# Nanobody substitutions against the strand surface of YceI

The nanobody covered a patch of the polyisoprenoid-binding protein YceI made mostly of β-strands, together with a short helical stretch and the loop following it. The strands offered small valine, alanine and threonine side chains among acidic ones, and the helix supplied arginines.

Target sequence: MAGREGTYELGPENGRLLVRTGRSGLGRRAGHDLVIEATRWNAVAEVREPVEESSVEVTVDVDGLEVREGTGGVKPLTDGDRAEIKENLRKVLDVRRHPAITFASGRVAGDAIEGDLTIMGRVKPVRVRAELEGDRVRGGATVTQSRWGIKPYSAFFGALRLADDVEVEFDIRLPA

Starting nanobody (VHH): EVQLVESGGGLVQAGGSLRLSCVASGIDISSNYMAWYRQPPGNERDWVATILRLSSVYADSVKGRFTVSRDNAKNTLYLQMNSLEPEDTATYYCWDTYNEIWGQGTLVTVSS

The predicted pose of the binder on its target:
Amino acid sequence: MAGREGTYELGPENGRLLVRTGRSGLGRRAGHDLVIEATRWNAVAEVREPVEESSVEVTVDVDGLEVREGTGGVKPLTDGDRAEIKENLRKVLDVRRHPAITFASGRVAGDAIEGDLTIMGRVKPVRVRAELEGDRVRGGATVTQSRWGIKPYSAFFGALRLADDVEVEFDIRLPA
Amino acid sequence: EVQLVESGGGLVQAGGSLRLSCVASGIDISSNYMAWYRQPPGNERDWVATILRLSSVYADSVKGRFTVSRDNAKNTLYLQMNSLEPEDTATYYCWDTYNEIWGQGTLVTVSS
């Protein structure tokens, strides 16, 4: 906190932004947990003292979302499976008309950041936990997809079905 | 109650510039996340730009040519459009993301 005040511009060179999904519905034991990485994003963070005066804004390019892993299913995901999942994400999120996801902080208190997450032009509040330890910021949020009208992904006759709640995780190192 | 009124559209030659305005009433745009969309003839609305408190975000097709800004005292959102191309021809709408309200639109025609 002390000595870290300032404005920071952050992106994938500073850390990772991940979305982890779980399995749901019939065939849950046959489905996969997915790790999706945001490979194109930026953030502007203003770190202040007291921390309550701090703020952050994040922009994620939807076409930069990449499926990294699939675990827990009866068969490993193939490259074809990952490509199909990405194409479905592009359709569900209507990437042509809504290519960016944004977050803008409102209230900051301790390790909690309350703010507005915009997906497909719809704004809904979310709560983010973020811990600053030295130059490292780690945390996450639970995002319930249906709040934005997003139908959780399902393909292959239900063999791959994802939960409505997804876990956003981040691990970011502030530059000097 | 909440109204968004766009203006500033018109006919312009390729390479030219226009500034669009969106005057808001019934809301305070300084506390809202405002956006510009455009609807090319015969197509659906496409996102153009969003203005946040600290930053602005642009569609790839307009980066470096368009700038979104606002004047909180006048409760007005702007879109400065430079280096216009025929593909920029569209009805431009401002959008209040929080209240989910569209303006009426303003037509921009870019001639070759």

Every structure and binding verdict here came from computation, not experiment. Numbering is sequential along each chain and follows no antibody scheme.

In the starting model, the binder's CDR2 lay against the strands around target Glu57. CDR1 Tyr33 rested on target Ala104 and Asp116, and CDR3 Thr97 met target Val123. The framework engaged the helix and loop, from target Arg96 to Ala100. Each design was made by substituting binder residues in the incumbent, the best design up to that point, and was compared with it.

## Design 1: Leu54 to Gly

Leu54 to Gly, in CDR2, was annotated as a much worse predicted binder. The leucine had packed against target Val44, Glu46 and Glu57 while its backbone hydrogen-bonded to Glu57. With glycine, the nanobody could not be placed reliably. Glycine removes the packing side chain and loosens the backbone, and either effect may have contributed. The starting design remained the incumbent.

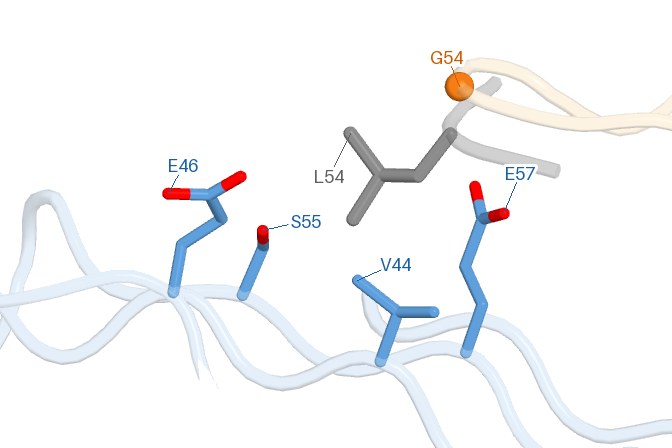
Binder Leu54 to Gly, with the old side chain in gray, the new residue in orange and target Val44, Glu46, Ser55 and Glu57 in blue. These views use one predicted model apiece and draw its polar contacts as dashes; the text counts only contacts that most of the models share.

## Design 2: Leu52 to Thr and Leu54 to Phe

What Leu52 to Thr and Leu54 to Phe did to predicted binding was reduce it sharply. Binder Leu52, also in CDR2, had lain against target Glu57 and Thr102. Threonine offers less nonpolar reach there, and a rigid phenyl ring may have fitted poorly beside target Val44. No dependable pose emerged to test either idea, and both substitutions were dropped.

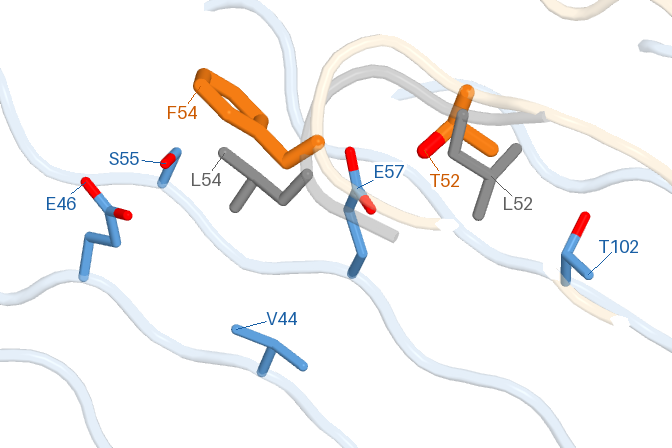
Leu52 to Thr and Leu54 to Phe, overlaid on the earlier pose near target Val44, Glu46, Glu57 and Thr102.

## Design 3: Thr97 to Ile

For Thr97 to Ile, in CDR3, predicted binding deteriorated greatly. Threonine had touched target Val123, and isoleucine might seem a natural partner for a valine. The model nevertheless found no convincing placement, so the contacts did not explain the loss. Threonine stayed.

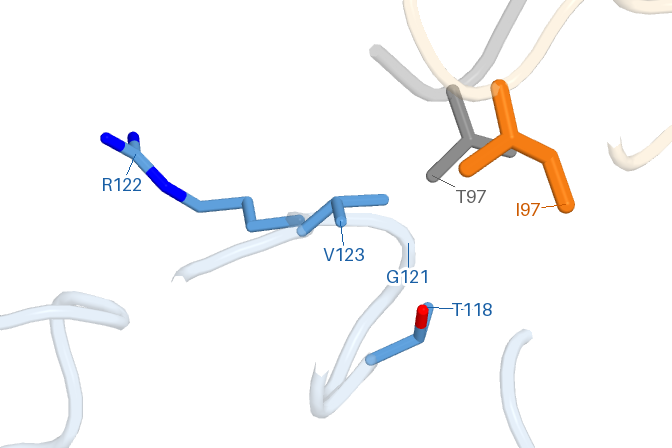
Thr97 to Ile beside target Thr118, Gly121, Arg122 and Val123.

## Design 4: Leu54 to Ile, Ser55 to Thr and Thr97 to Leu

With Leu54 to Ile, Ser55 to Thr and Thr97 to Leu installed, the nanobody was expected to be an inferior binder. Binder Ser55 had hydrogen-bonded to target Glu57 through both backbone and side chain. Threonine keeps the hydroxyl, but this design placed β-branched residues side by side in CDR2 and also enlarged the residue facing target Val123. Its pose was uncertain, no single substitution could be blamed, and none was kept.

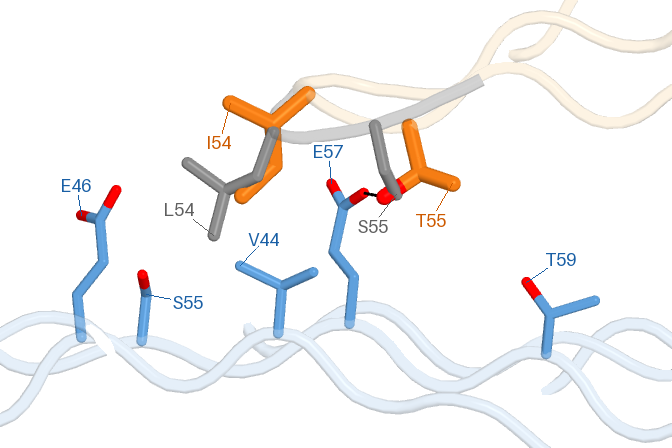
Leu54 to Ile and Ser55 to Thr beside target Val44, Glu46, Glu57 and Thr59.

## Design 5: Ser55 to His, Val57 to Ser and Thr97 to Ile

The prediction for Ser55 to His, Val57 to Ser and Thr97 to Ile read as a far worse binder. Histidine replaced the small hydroxyl side chain bonded to target Glu57, and serine removed nonpolar CDR2 surface that had rested on target Thr59. No reliable complex resulted. Since Thr97 to Ile had already done badly alone, the cost of the CDR2 changes was unknown. The incumbent stood.

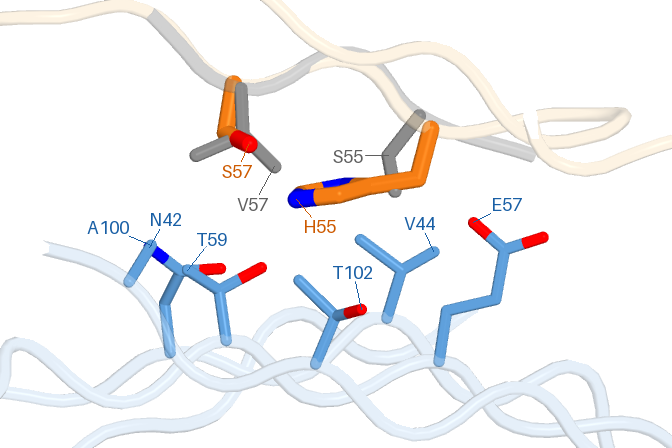
Ser55 to His and Val57 to Ser, overlaid on the earlier pose near target Val44, Glu57, Thr59 and Thr102.

## Design 6: Thr97 to Tyr and Tyr98 to Lys

What Thr97 to Tyr and Tyr98 to Lys did to modelled binding was improve it. The new CDR3 tyrosine kept the contact with target Val123 and extended to Thr118 and Gly121. Binder Tyr98 had only grazed Val123, and the lysine replacing it found no lasting partner. Framework Glu44 stopped packing against target Arg97.

The ring's wider reach may have helped, as may a positive charge near an acidic surface, but neither was tested alone. This design became the incumbent.

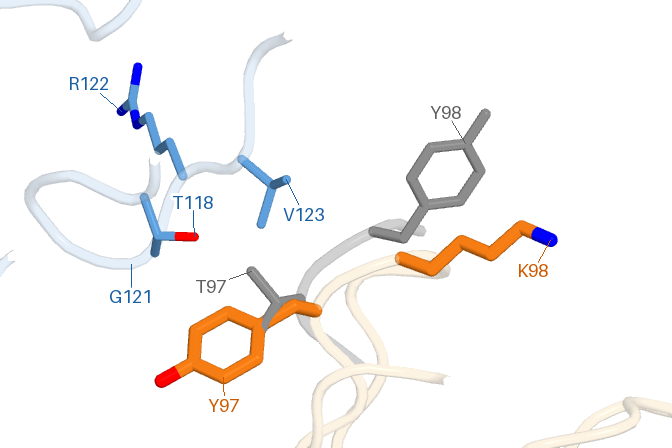
Thr97 to Tyr and Tyr98 to Lys beside target Thr118, Gly121, Arg122 and Val123.

## Design 7: Arg53 to Glu

For Arg53 to Glu, in CDR2, computed binding deteriorated severely. Arginine had bonded to target Glu57 through its backbone, which glutamate could in principle also do, yet the variant had no trustworthy pose. The likeliest cause was repulsion between the new carboxylate and the acidic surface around target Glu46 and Glu57. Arginine was retained.

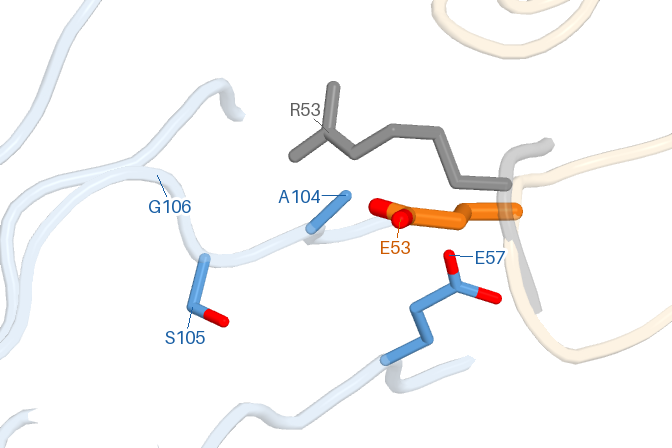
Arg53 to Glu beside target Glu57, Ala104, Ser105 and Gly106.

## Design 8: Tyr33 to Val, Arg53 to Asn and Leu54 to Ala

With Tyr33 to Val, Arg53 to Asn and Leu54 to Ala installed, the binder was predicted to be far inferior. In the incumbent, Tyr33 had covered target Ala104, Asp116 and Val123 and hydrogen-bonded to Asp116, while Leu54 had lain over target Glu46, Ser55 and Glu57. Shortening these side chains and removing the arginine's charge probably stripped away too much complementary surface, though the effects could not be separated. The model settled on no clear arrangement, and the design was discarded.

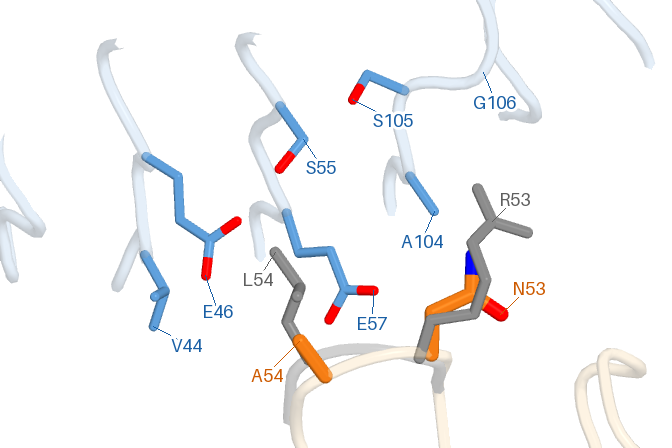
Arg53 to Asn and Leu54 to Ala, overlaid on the earlier pose near target Val44, Glu46, Glu57 and Ala104.

## Design 9: Leu52 to Asn

Leu52 to Asn was marked as a much worse predicted binder. Leucine had packed against target Glu57 and Thr102, whereas the variant could not be positioned with confidence. Asparagine is similar in size but polar, which suggested that this position needed a nonpolar side chain. The threonine in design 2 was consistent with that reading. Leucine stayed.

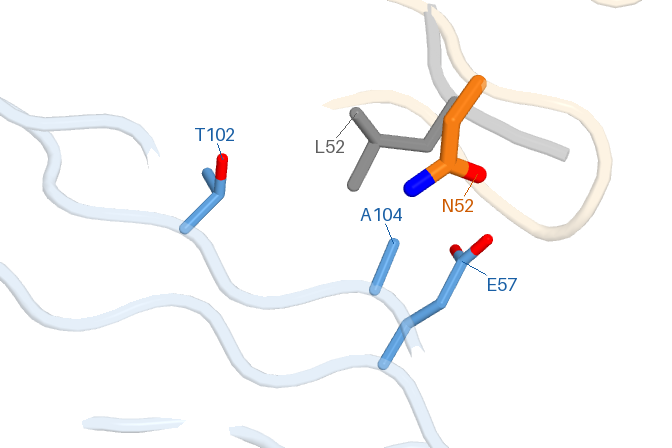
Leu52 to Asn, overlaid on the earlier pose near target Glu57, Thr102 and Ala104.

## Design 10: Val57 to Pro

The effect of Val57 to Pro on predicted binding was to improve it. Both residues sat against target Thr59, so the contacts alone did not account for the gain. Proline keeps a compact nonpolar surface while restricting the backbone, and it may have held CDR2 closer to its bound shape. It was carried forward.

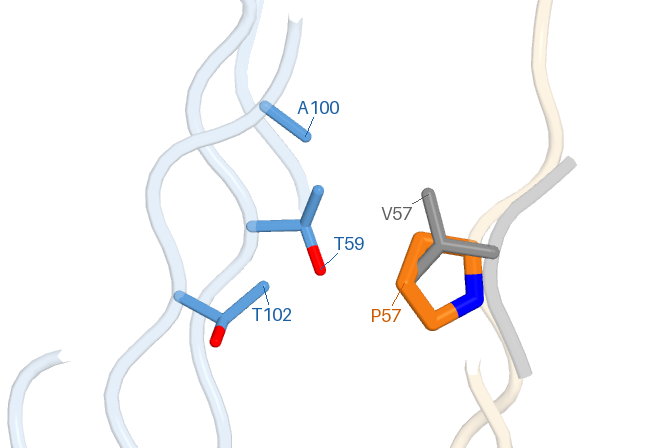
Val57 to Pro beside target Thr59, Ala100 and Thr102.

## Design 11: Ser55 to Thr, Trp95 to Gln and Tyr97 to Ile

For Ser55 to Thr, Trp95 to Gln and Tyr97 to Ile, modelled binding improved. Binder Thr55 preserved the backbone and side-chain hydrogen bonds to target Glu57 and added packing against Val44, plausibly through its extra methyl group. In CDR3, neither tryptophan nor glutamine at position 95 touched the target consistently. Ile97 kept target Val123 but gave up Thr118 and Gly121, and neighbouring binder Lys98 now formed a salt bridge with target Asp116.

The added packing and the charge pair were both reasonable sources of the gain, but no substitution was isolated. All three passed into the new incumbent.

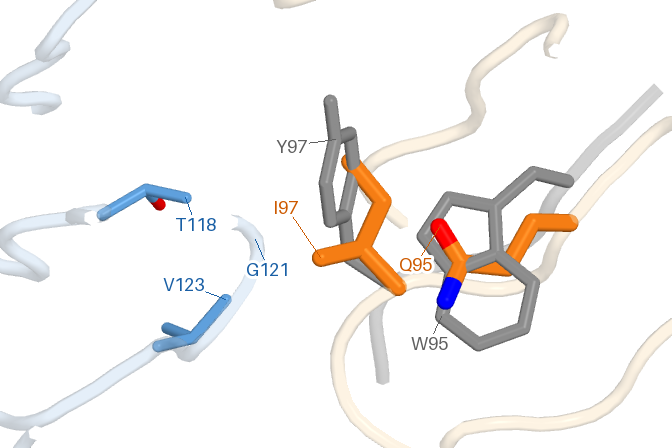
Trp95 to Gln and Tyr97 to Ile, with target Thr118, Gly121 and Val123.

## Design 12: Leu54 to Tyr and Ile97 to Leu

With Leu54 to Tyr and Ile97 to Leu in place, the binder was expected to be inferior. Leu54 had spread across target Val44, Glu46, Ser55, Val56 and Glu57, but tyrosine retained only the packing and backbone bond at Glu57. Binder Arg53 also lost a salt bridge to target Glu46 and a hydrogen bond to target Ser55. Leu97 still met target Val123, so the contacts pointed to a poorly fitting ring in CDR2, without proving it. Neither substitution was kept.

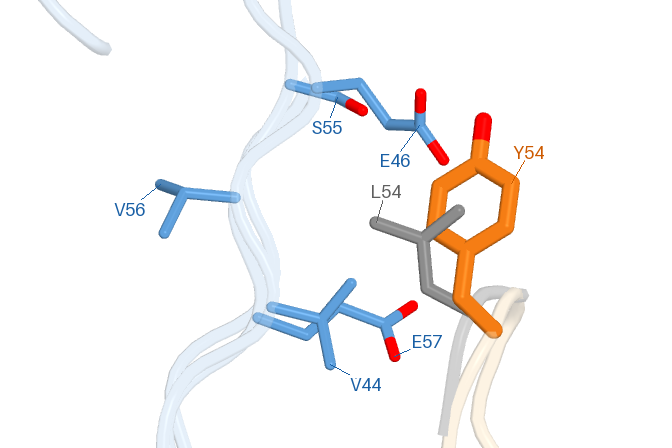
Leu54 to Tyr beside target Val44, Glu46, Ser55, Val56 and Glu57.

## Design 13: Lys98 to His

Lys98 to His was annotated as probably a neutral change in predicted binding. A hydrogen bond replaced the salt bridge to target Asp116, and binder Tyr33 lost its own hydrogen bond to that aspartate. The carboxylate apparently accepted either polar partner from CDR3. With no clear gain, the incumbent kept lysine.

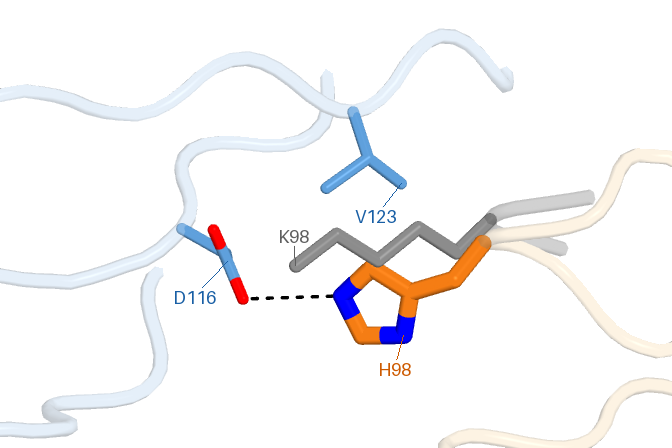
Lys98 to His beside target Asp116 and Val123.

## Design 14: Pro57 to Gly

What Pro57 to Gly did to computed binding was reduce it greatly. The contact with target Thr59 disappeared, and binder Thr55 now packed against target Glu57 but lost its side-chain hydrogen bond. In the framework, Glu44 lost its packing against target Arg97, and Trp47 lost its backbone bond to the same residue. Such scattered losses suggested that a flexible residue with no side chain let the nanobody shift, in keeping with proline's earlier advantage over valine. Proline stayed.

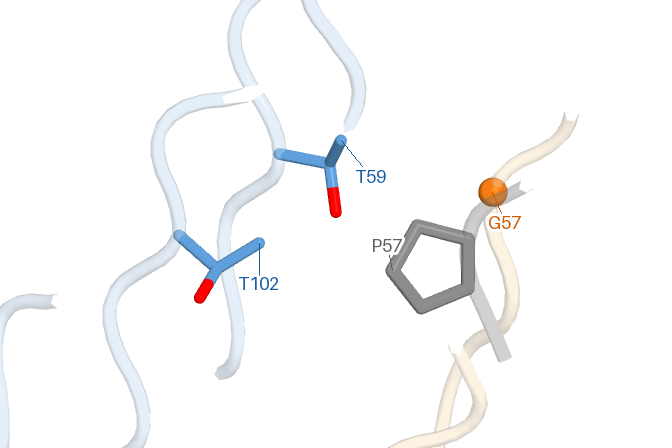
Pro57 to Gly beside target Thr59 and Thr102.

## Design 15: Ile97 to Thr

For Ile97 to Thr, which restored the starting residue, predicted binding improved. Both side chains touched target Val123, leaving no explanation in the contacts. The direction agreed with design 3, and the smaller, more polar threonine may simply have suited this part of CDR3 better than isoleucine. This design became the incumbent.

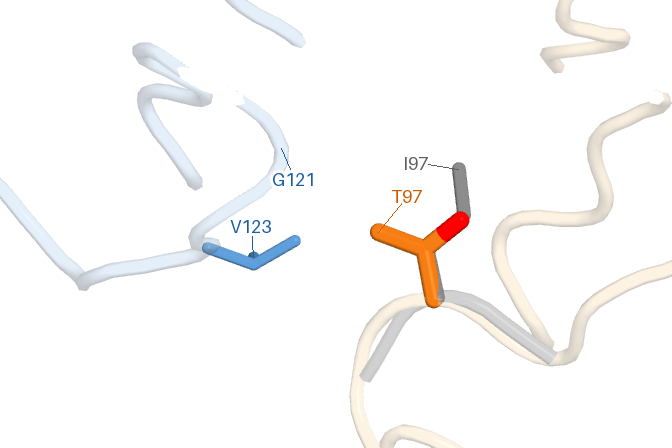
Ile97 to Thr beside target Gly121 and Val123.

## Design 16: Tyr33 to Trp

With Tyr33 to Trp installed in CDR1, the nanobody was modelled as an inferior binder. The larger ring kept target Ala104 and Asp116 and reached Thr102, Phe103 and Thr118, but lost Val123 and the hydrogen bond to Asp116. That bond had also vanished in design 13 at no evident cost, so the altered fit of the ring probably mattered too. Tyrosine was retained.

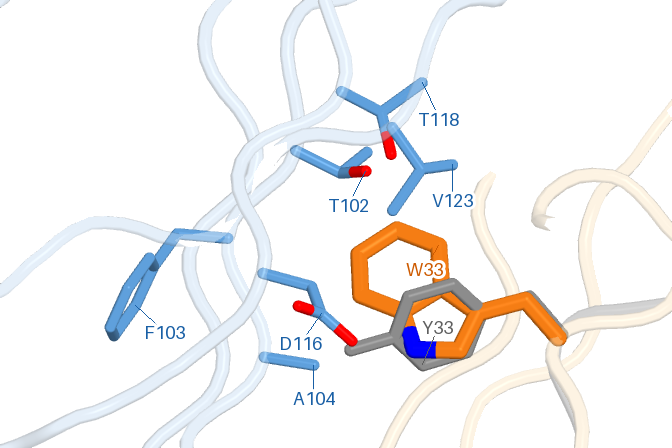
Tyr33 to Trp beside target Thr102, Phe103, Ala104, Asp116, Thr118 and Val123.

## Design 17: Tyr33 to His and Pro57 to His

Tyr33 to His with Pro57 to His was marked as a far worse predicted binder. His33 traded the tyrosine's partners for packing and a hydrogen bond at target Thr118, while His57 kept target Thr59 and hydrogen-bonded to it. Binder Trp47, however, lost its backbone bond to target Arg97 and its contact with Ala100, and binder Leu54 parted from target Ser55. The new polar contacts apparently could not repay the disturbance elsewhere. Both substitutions were dropped.

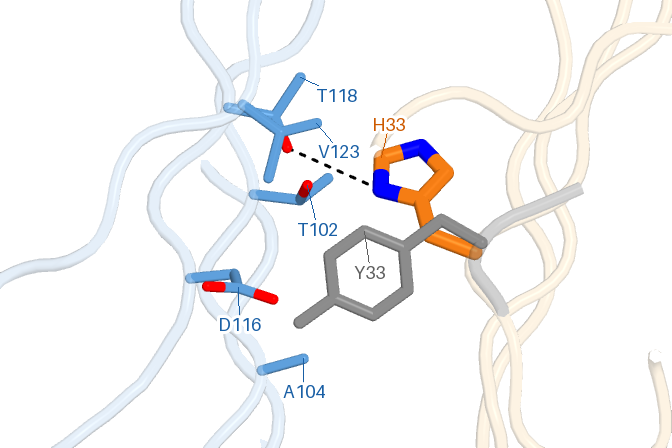
Tyr33 to His beside target Thr102, Ala104, Asp116, Thr118 and Val123.

## Design 18: Tyr33 to His and Thr97 to Tyr

The effect of Tyr33 to His and Thr97 to Tyr on predicted binding was a steep reduction. His33 only brushed target Ala104 and Asp116, while Tyr97 lay against target Thr118 and Val123. Tyr97 had been part of an improvement in design 6, and both His33 designs fared badly, so the histidine was the likelier cause, although it was never tried alone. The incumbent stood.

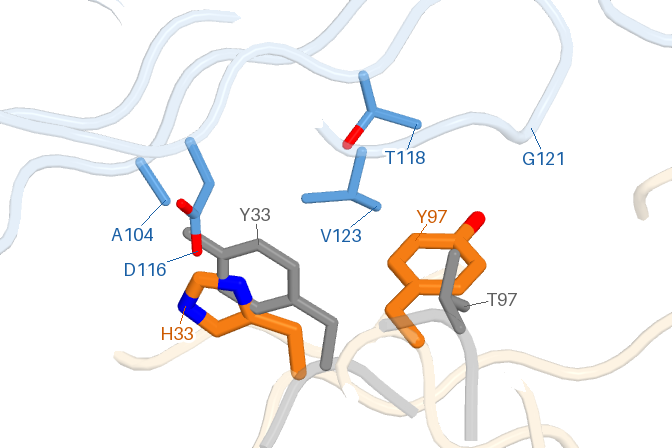
Tyr33 to His and Thr97 to Tyr beside target Ala104, Asp116, Thr118, Gly121 and Val123.

## The resulting nanobody: Ser55 to Thr, Val57 to Pro, Trp95 to Gln and Tyr98 to Lys

Design 15 was the best overall. It differed from the start by these four substitutions, had a confidently modelled interface and was predicted to bind far better.

Final sequence: EVQLVESGGGLVQAGGSLRLSCVASGIDISSNYMAWYRQPPGNERDWVATILRLTSPYADSVKGRFTVSRDNAKNTLYLQMNSLEPEDTATYYCQDTKNEIWGQGTLVTVSS

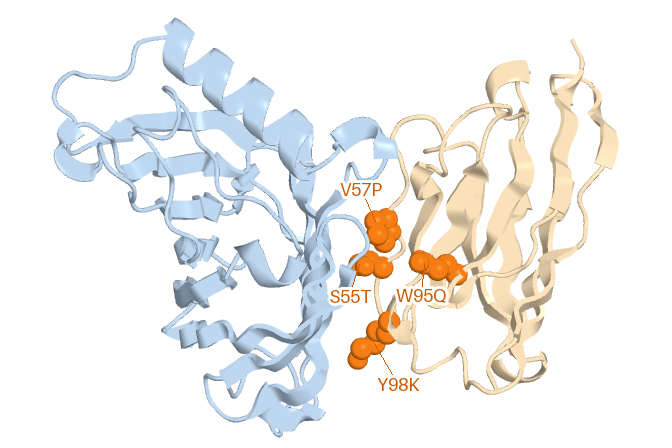
The whole final complex, with the target in pale blue, the binder in pale orange and side chains that differ from the start as orange spheres.

## What the predictions favored against YceI

The predictions favored a CDR2 anchored on target Glu57 by backbone hydrogen bonds from binder positions 53 to 55. Around that anchor they preferred leucines at 52 and 54 for packing, arginine at 53 near the acidic strands, and a small hydroxyl side chain at 55. Proline was the best residue tried at binder position 57, against target Thr59.

Around target Asp116 and Val123, they favored tyrosine at binder position 33, threonine over isoleucine at 97, and lysine or histidine at 98 as a partner for the carboxylate. Binder Gln95 made no lasting contact, and its own contribution remained unknown. The framework was never varied but carried the rest of the modelled interface: Asp46 paired with target Arg96, Glu44 and Tyr37 rested on target Arg97 and His98 respectively, and Trp47 bonded to the Arg97 backbone while covering target Pro99 and Ala100.

Single substitutions in the binder argued against glycine at 54 or 57, asparagine at 52, a negative charge at 53 and tryptophan at 33. Combined substitutions argued, less directly, against aromatic rings at 54 and histidine at 33. Overall, the predictions favored side chains that preserved the existing fit, and touching more of the target was no assurance of a better design.